Engineer: What is the target?

Analyst: It is an mRNA interferase from Clostridia, a type of enzyme that cuts messenger RNA, and our sequence may be just one domain of it.

Engineer: The target sequence is: MYKKRPYKVRQGEIYYVDFPESRGSVQKGIRPVIIIQNNRLNRNSTTFVCALITSQIKRLDLHEHVLLPEMKGLPKRSMVMAEQQATVALEQLIDYRGRVDWEIFKKINSAVRICEKTKKEQY

The starting binder, a 64-residue minibinder, is: MTIPEYVGELERADDLAYGDGMTPSAAMLRVLRAAGLDSSDATVDRMVRLYKEYDRQYIEEALA

Predicted starting complex, target first:
């Protein structure tokens, strides 16, 4: 049980999430995520669309990857992987780790949009 | 001016900043105008400062 559970989940906030073993293969474990769901939905939902964060900094040349600034709540250099999205329930949110500034979130939001687009020039 | 007095305006400005990519100043100007409140530069500046404290107070509450 979270001792100090976040009262209001907001867009741009980072949490550790406990991904269950119920998938039957590889244990997902505890991972940091960033809330990408807009705040109107956040106020009216018990589930939250998020993007995964990793400290394995690879392929920063990809526009769907966004390097995060140093944050007190993330001890290692980390990046958002906008192509790796999940829907999590409120009870899966373990620890609030901080919130990115809105300027950084603009980049994350753009990265999410890139994952949704089909580049007709490539086909 | 205090956070409890303006919680609705602060939430709407936050929605615009993160959801629509507006600067806090632009978001607050829009919110103040929509509410029929004073939207002079001085008031926008005060409300932006209040918004920055609102975000801090929320973070402290969530982490404490």
């Amino acid at each position: 049980m979270y001792k100090k559970r976040p009262y209001k989940v907001r867009q741009g906030e980072i949490y550790y999430v406990d991904f269950p073993e119920s998938r039957g293969s590889v244990q997902k474990g505890i991972r940091p995520v960033i809330i990408i769901q807009n705040n109107r939905l956040n106020r009216n939902s018990t589930t939250f669309v998020c993007a995964l964060i990793t400290s394995q900094i690879k392929r920063l040349d990809l526009h769907e990857h966004v390097l995060l600034p140093e944050m007190k709540g993330l001890p290692k250099r980390s990046m958002v992987m906008a192509e790796q999205q999940a829907t999590v329930a409120l009870e899966q949110l373990i620890d609030y780790r901080g919130r990115v500034d809105w300027e950084i979130f603009k980049k994350i939001n753009s990265a999410v949009r890139i994952c949704e687009k089909t580049k007709k020039e490539q086909y | 001016m205090t956070i409890p007095e303006y919680v609705g305006e602060l939430e709407r400005a936050d929605d615009l900043a993160y959801g629509d990519g507006m600067t806090p100043s632009a978001a607050m100007l829009r919110v103040l105008r929509a509410a029929g409140l004073d939207s002079s530069d001085a008031t926008v500046d005060r409300m932006v400062r209040l918004y920055k404290e609102y975000d801090r107070q929320y973070i402290e509450e969530a982490l404490a």

Where does it sit?

Analyst: Its three helices cover a site that includes the target's basic K8, R10, R43 and R99, polar N39, and aromatic Y96, W102 and F105. The structures, and every gain, loss or lack of effect we discuss, are computed estimates rather than measurements.

Engineer: What happens with Y58->K in the binder's third helix?

Analyst: The tyrosine lies against the target's K8, R10 and E13, hydrogen bonding to E13 and the K8 backbone. The mutation is predicted to destabilize the complex severely, and no reliable pose emerges. Lysine probably suffers from bringing positive charge next to the target's K8 and R10.

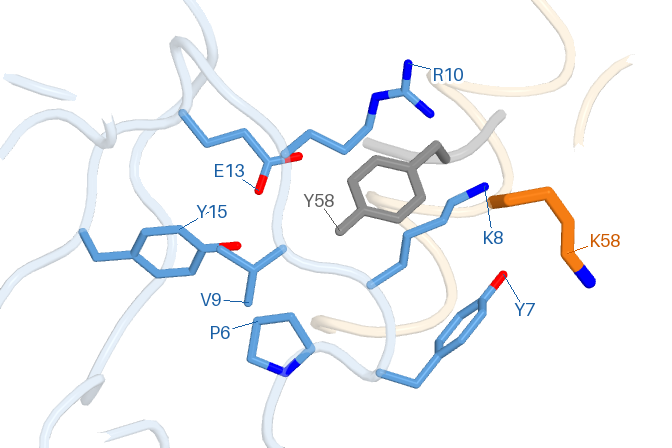
Y58->K, with the old side chain gray, the new one orange, and target residues including K8, R10 and E13 blue. In every panel, a dashed line is a polar contact in that particular model; the description keeps to bonds found in a majority of the models.

Engineer: And M1->P, at the binder's N-terminus?

Analyst: The methionine has no lasting contact with the target. The change is computed to be unfavorable. Proline makes none either, so the contacts offer no explanation.

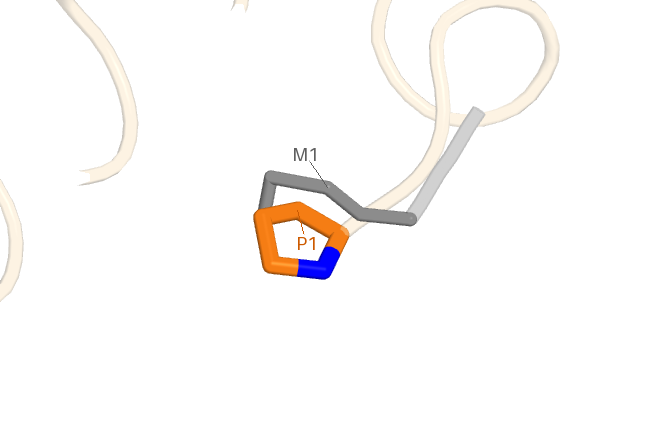
M1->P, with no target residue near enough to draw.

Engineer: What about Y51->V in the third helix?

Analyst: This tyrosine does not touch the target consistently. With valine, the modelled interface deteriorates sharply, and the binder's placement becomes uncertain. A small, beta-branched residue may support the helix and its packing less well than a large ring.

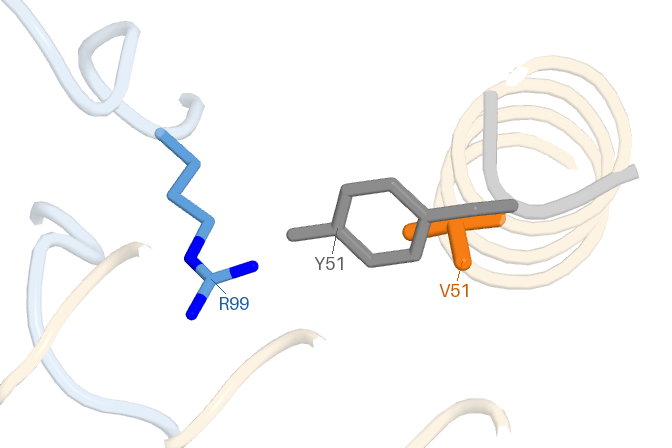
Y51->V overlaid on the working design's pose, with the target's R99.

Engineer: Suppose Y58->K comes together with I59->A?

Analyst: The binder's Y58 meets the target's K8, R10 and E13, while its I59 rests on the target's Y96. The pair is predicted to be very harmful, leaving no dependable pose. Lysine alone already does that, so we cannot tell what alanine contributes.

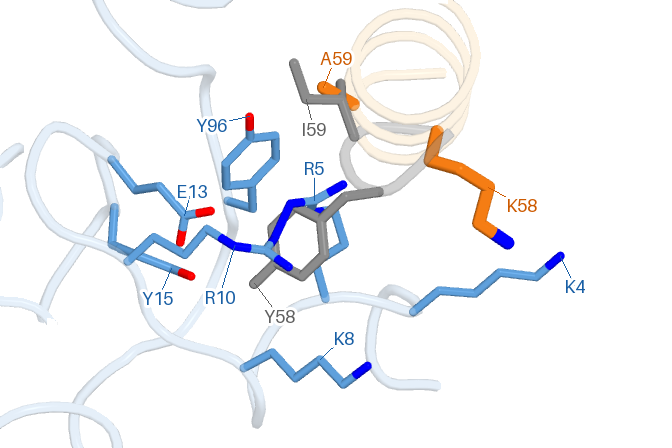
Y58->K and I59->A, with target residues including K8, R10, E13 and Y96.

Engineer: How does D55->Q fare, in the same helix?

Analyst: The aspartate forms salt bridges with the target's R10 and R99. Replacing it is predicted to destabilize the complex. Glutamine only grazes the target's R99, and a neutral amide is presumably a poor substitute for a carboxylate between arginines.

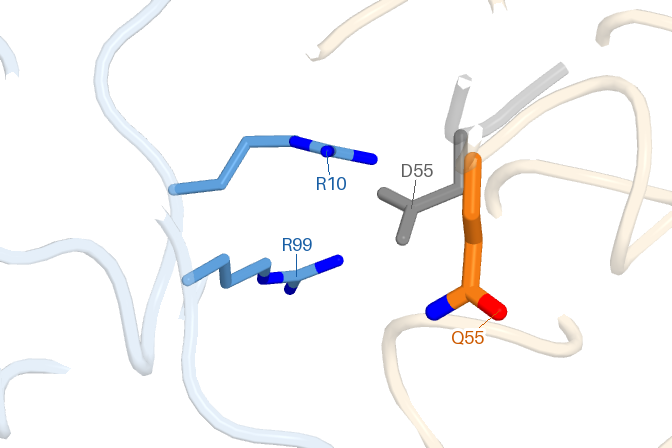
D55->Q, with the target's R10 and R99.

Engineer: What does P24->F do at the start of the second helix?

Analyst: The proline sits against the target's W102. This mutant is computed to be highly unfavorable, and it has no well-defined pose. Proline suits the start of a helix and offers the tryptophan a compact, rigid surface, whereas phenylalanine may be too bulky.

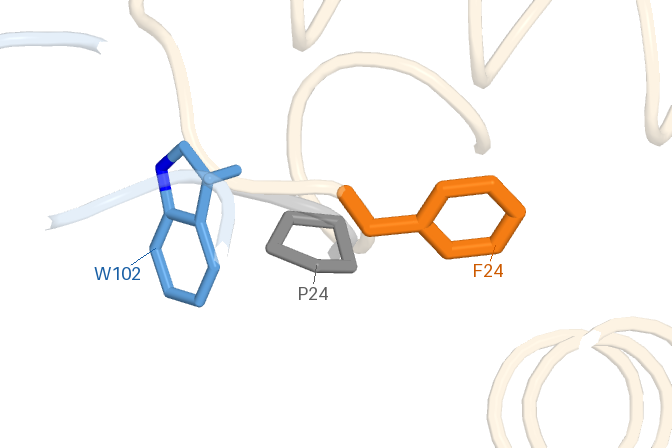
P24->F overlaid on the working design's pose, with the target's W102.

Engineer: And Y58->R?

Analyst: This again removes the binder tyrosine's packing and hydrogen bonds around the target's K8, R10 and E13. The modelled interface deteriorates badly, with no trustworthy placement. Arginine and lysine behave alike, which suggests that this basic patch resists positive charge, despite the target's acidic E13.

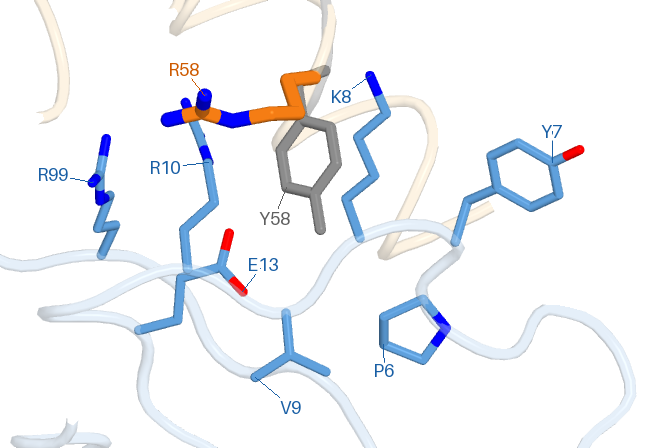
Y58->R overlaid on the working design's pose, with target residues including K8, R10, E13 and R99.

Engineer: What about I59->Y, one position along?

Analyst: The isoleucine leans on the target's Y96. The mutation is predicted to be harmful, so the starting sequence remains the working design. Tyrosine keeps that contact and also reaches the target's G98, so touching more is not enough. Its ring may fit less comfortably than a compact aliphatic group.

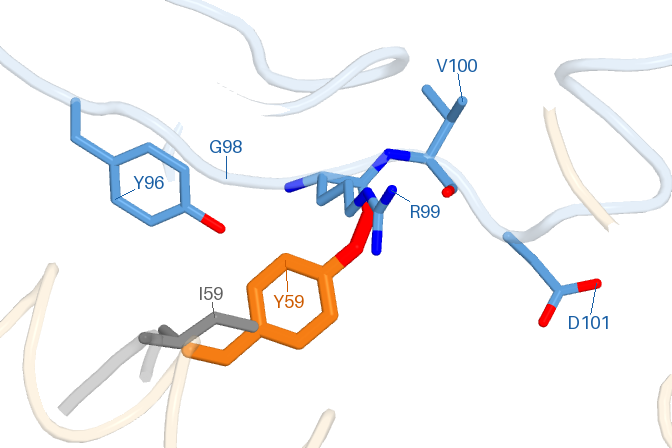
I59->Y, with target residues including Y96, G98 and R99.

Engineer: How about L29->R in the second helix?

Analyst: The leucine makes no regular contact with the target. With arginine, the modelled interface improves, and this mutant becomes the working design. Arginine also stays off the target, so any benefit is probably indirect, through the binder's own structure.

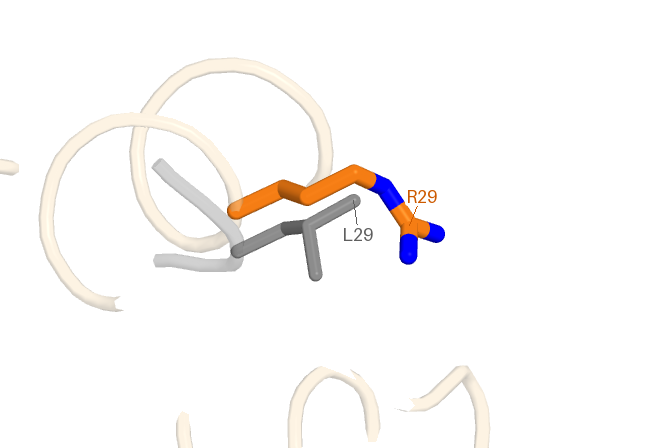
L29->R, with no target residue within drawing range.

Engineer: What if L10->F in the first helix is combined with Y58->L?

Analyst: The binder's L10 has no persistent target contact. Its Y58 now lies against the target's K8 and R10 and hydrogen bonds to the K8 backbone. Together the mutations are predicted to stabilize the complex, and both join the working design.

The new F10 stays off the target, while L58 rests on the target's R10. Leucine may suit the nonpolar stem of that arginine without adding the charge that lysine or arginine would. Neither mutation appears alone, so the credit belongs to the pair.

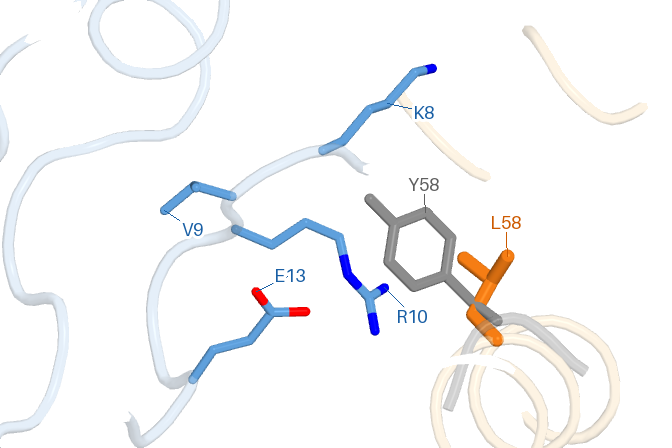
Y58->L, with the target's K8, V9, R10 and E13.

Engineer: What happens with Y18->I in the first helix?

Analyst: This tyrosine nestles among the target's Q11, G12, R99, D101, W102 and F105, and hydrogen bonds to the backbone of V100 and W102. The swap is computed to be strongly unfavorable, and no convincing pose remains. Isoleucine lacks the ring's reach and the hydroxyl, both of which this pocket seems to need.

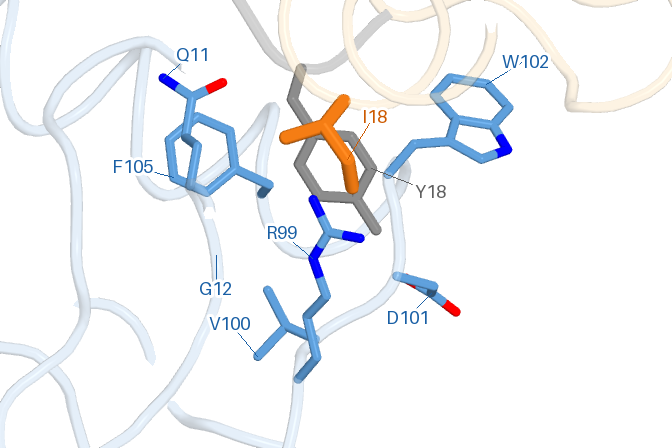
Y18->I, with the target's Q11, G12, R99, V100, D101, W102 and F105.

Engineer: And E11->R, in that same helix?

Analyst: The glutamate forms a salt bridge with the target's K8. Reversing its charge is predicted to destabilize the complex greatly, leaving the pose unresolved. An attraction likely turns into repulsion from the target's K8 and nearby arginines.

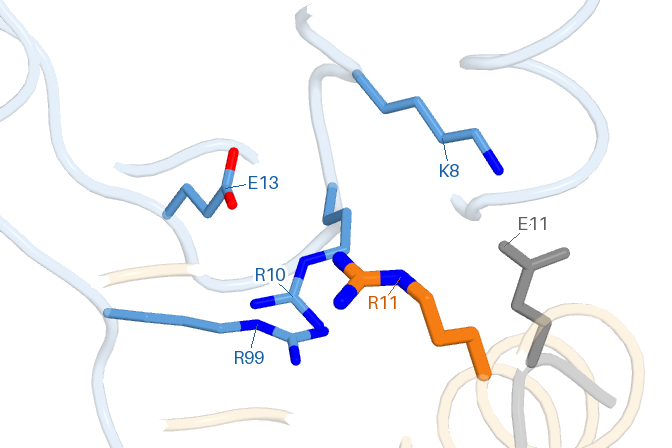
E11->R overlaid on the working design's pose, with the target's K8, R10, E13 and R99.

Engineer: What does R30->Q do in the second helix?

Analyst: The arginine has no sustained contact with the target. The mutation is predicted to be helpful and is kept in the working design. Glutamine has no such contact either. Shedding a positive charge beside the binder's new R29 might help, but the contacts do not establish a cause.

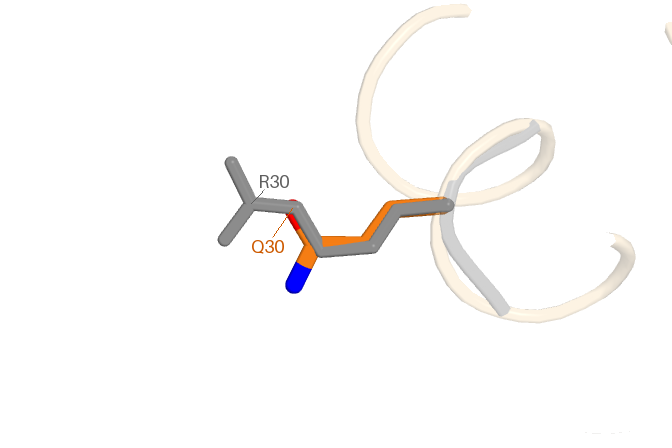
R30->Q, with no target residue close enough to show.

Engineer: How does L63->A fare, near the binder's C-terminus?

Analyst: In the working design, this leucine covers the target's Y96 and R97. The modelled interface deteriorates markedly. Alanine keeps no regular hold on the target, and packing also disappears between binder A17 and target W102, and between binder I59 and target R99. The leucine may pin down this end of the helix and steady the wider interface.

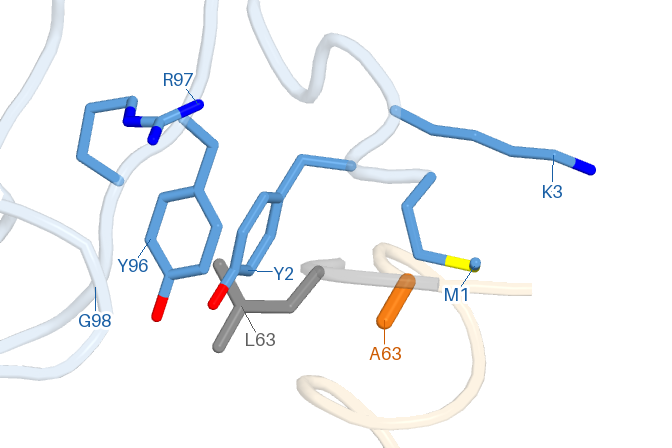
L63->A, with target residues including Y96, R97 and G98.

Engineer: And L63->G?

Analyst: That takes away the same leucine from the target's Y96 and R97. It too is predicted to be very harmful. Glycine only brushes the target's Y96, and the binder's I59 moves from the target's R99 to Y96. Both small replacements point to a need for nonpolar bulk here.

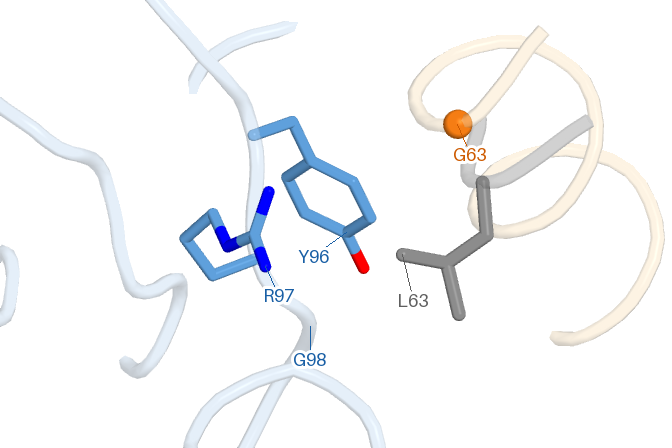
L63->G, with the target's Y96, R97 and G98.

Engineer: What about P4->E, early in the first helix?

Analyst: The proline has no stable contact with the target. This change is computed to be very unfavorable. Glutamate makes none either, but the binder's A17 and M22 lose their backbone hydrogen bonds to the target's W102, and A17 stops packing there. Binder Y54 gains a hydrogen bond to target K8. Proline may help set the first helix's position, though that is only an inference.

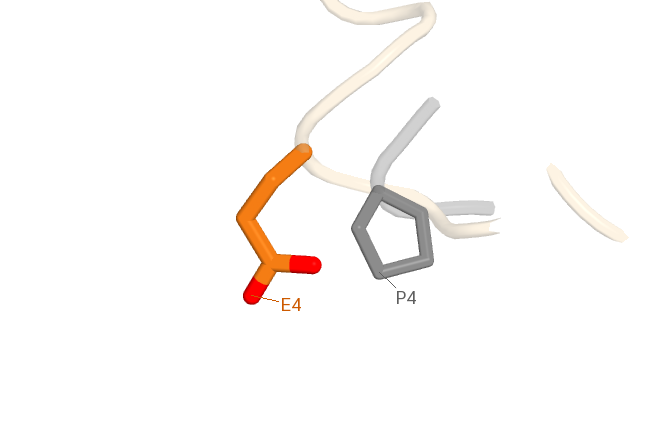
P4->E, with no target residue near enough to appear.

Engineer: Suppose L58->Y is paired with I59->T?

Analyst: The binder's L58 rests on the target's R10, and its I59 on the target's R99. The combination is predicted to destabilize the complex substantially, so the working design stands.

The pose shifts. The binder's Y58 packs and hydrogen bonds with the target's R5, and both it and T59 lie against the target's Y96, to which T59 also hydrogen bonds. Binder Y51 gains a hydrogen bond to target R10, and binder L63 leaves target Y96 for K72 and G73. The binder's A17 and Y18 lose packing on the target's W102 and G12, respectively. The new contacts apparently fail to repay the displacement, and neither mutation can be singled out.

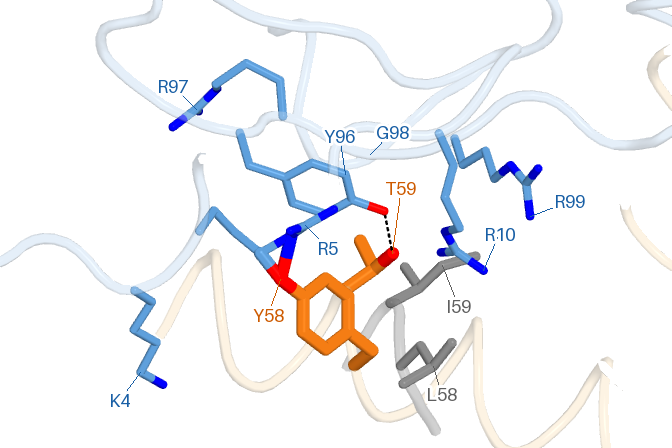
L58->Y and I59->T, with target residues including R5, R10, Y96 and R99.

Engineer: Which design comes out best overall?

Analyst: The one carrying L10->F, L29->R, R30->Q and Y58->L. Its modelled interface improves greatly over the start and is predicted with confidence, although only position 58 among those changed touches the target steadily.

Its sequence is: MTIPEYVGEFERADDLAYGDGMTPSAAMRQVLRAAGLDSSDATVDRMVRLYKEYDRQLIEEALA

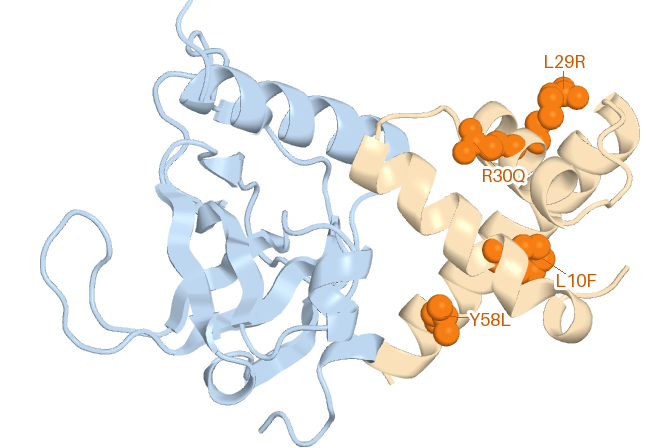
The whole final complex, with the target pale blue, the binder pale orange, and side chains that differ from the start as orange spheres.

Engineer: So what does this target want from a binder?

Analyst: The predictions favor a tyrosine at binder position 18, filling the pocket by the target's W102 and F105 and hydrogen bonding to its backbone. Around the target's W102, they favor the binder's compact P24, accompanied by packing from A17 and T23 and backbone hydrogen bonds from A17 and M22.

They also favor acids facing the basic residues: binder D55 with target R10 and R99, and binder E11 near target K8. The binder's D14 and D15 pair with the target's R99 and R43, respectively, and both hydrogen bond to its N39, though no mutant tests them.

Along the third helix, aliphatic side chains fare best: binder L58 on target R10, in a design that also has F10, binder I59 on target R99, and binder L63 on target Y96 and R97.

The predictions argue against positive charge at binder positions 11 and 58, a neutral amide at 55, large rings at 24 and 59, and smaller side chains at 18 and 63. They also favor keeping the binder's M1, P4 and Y51, since a residue with no steady target contact is not necessarily free to change.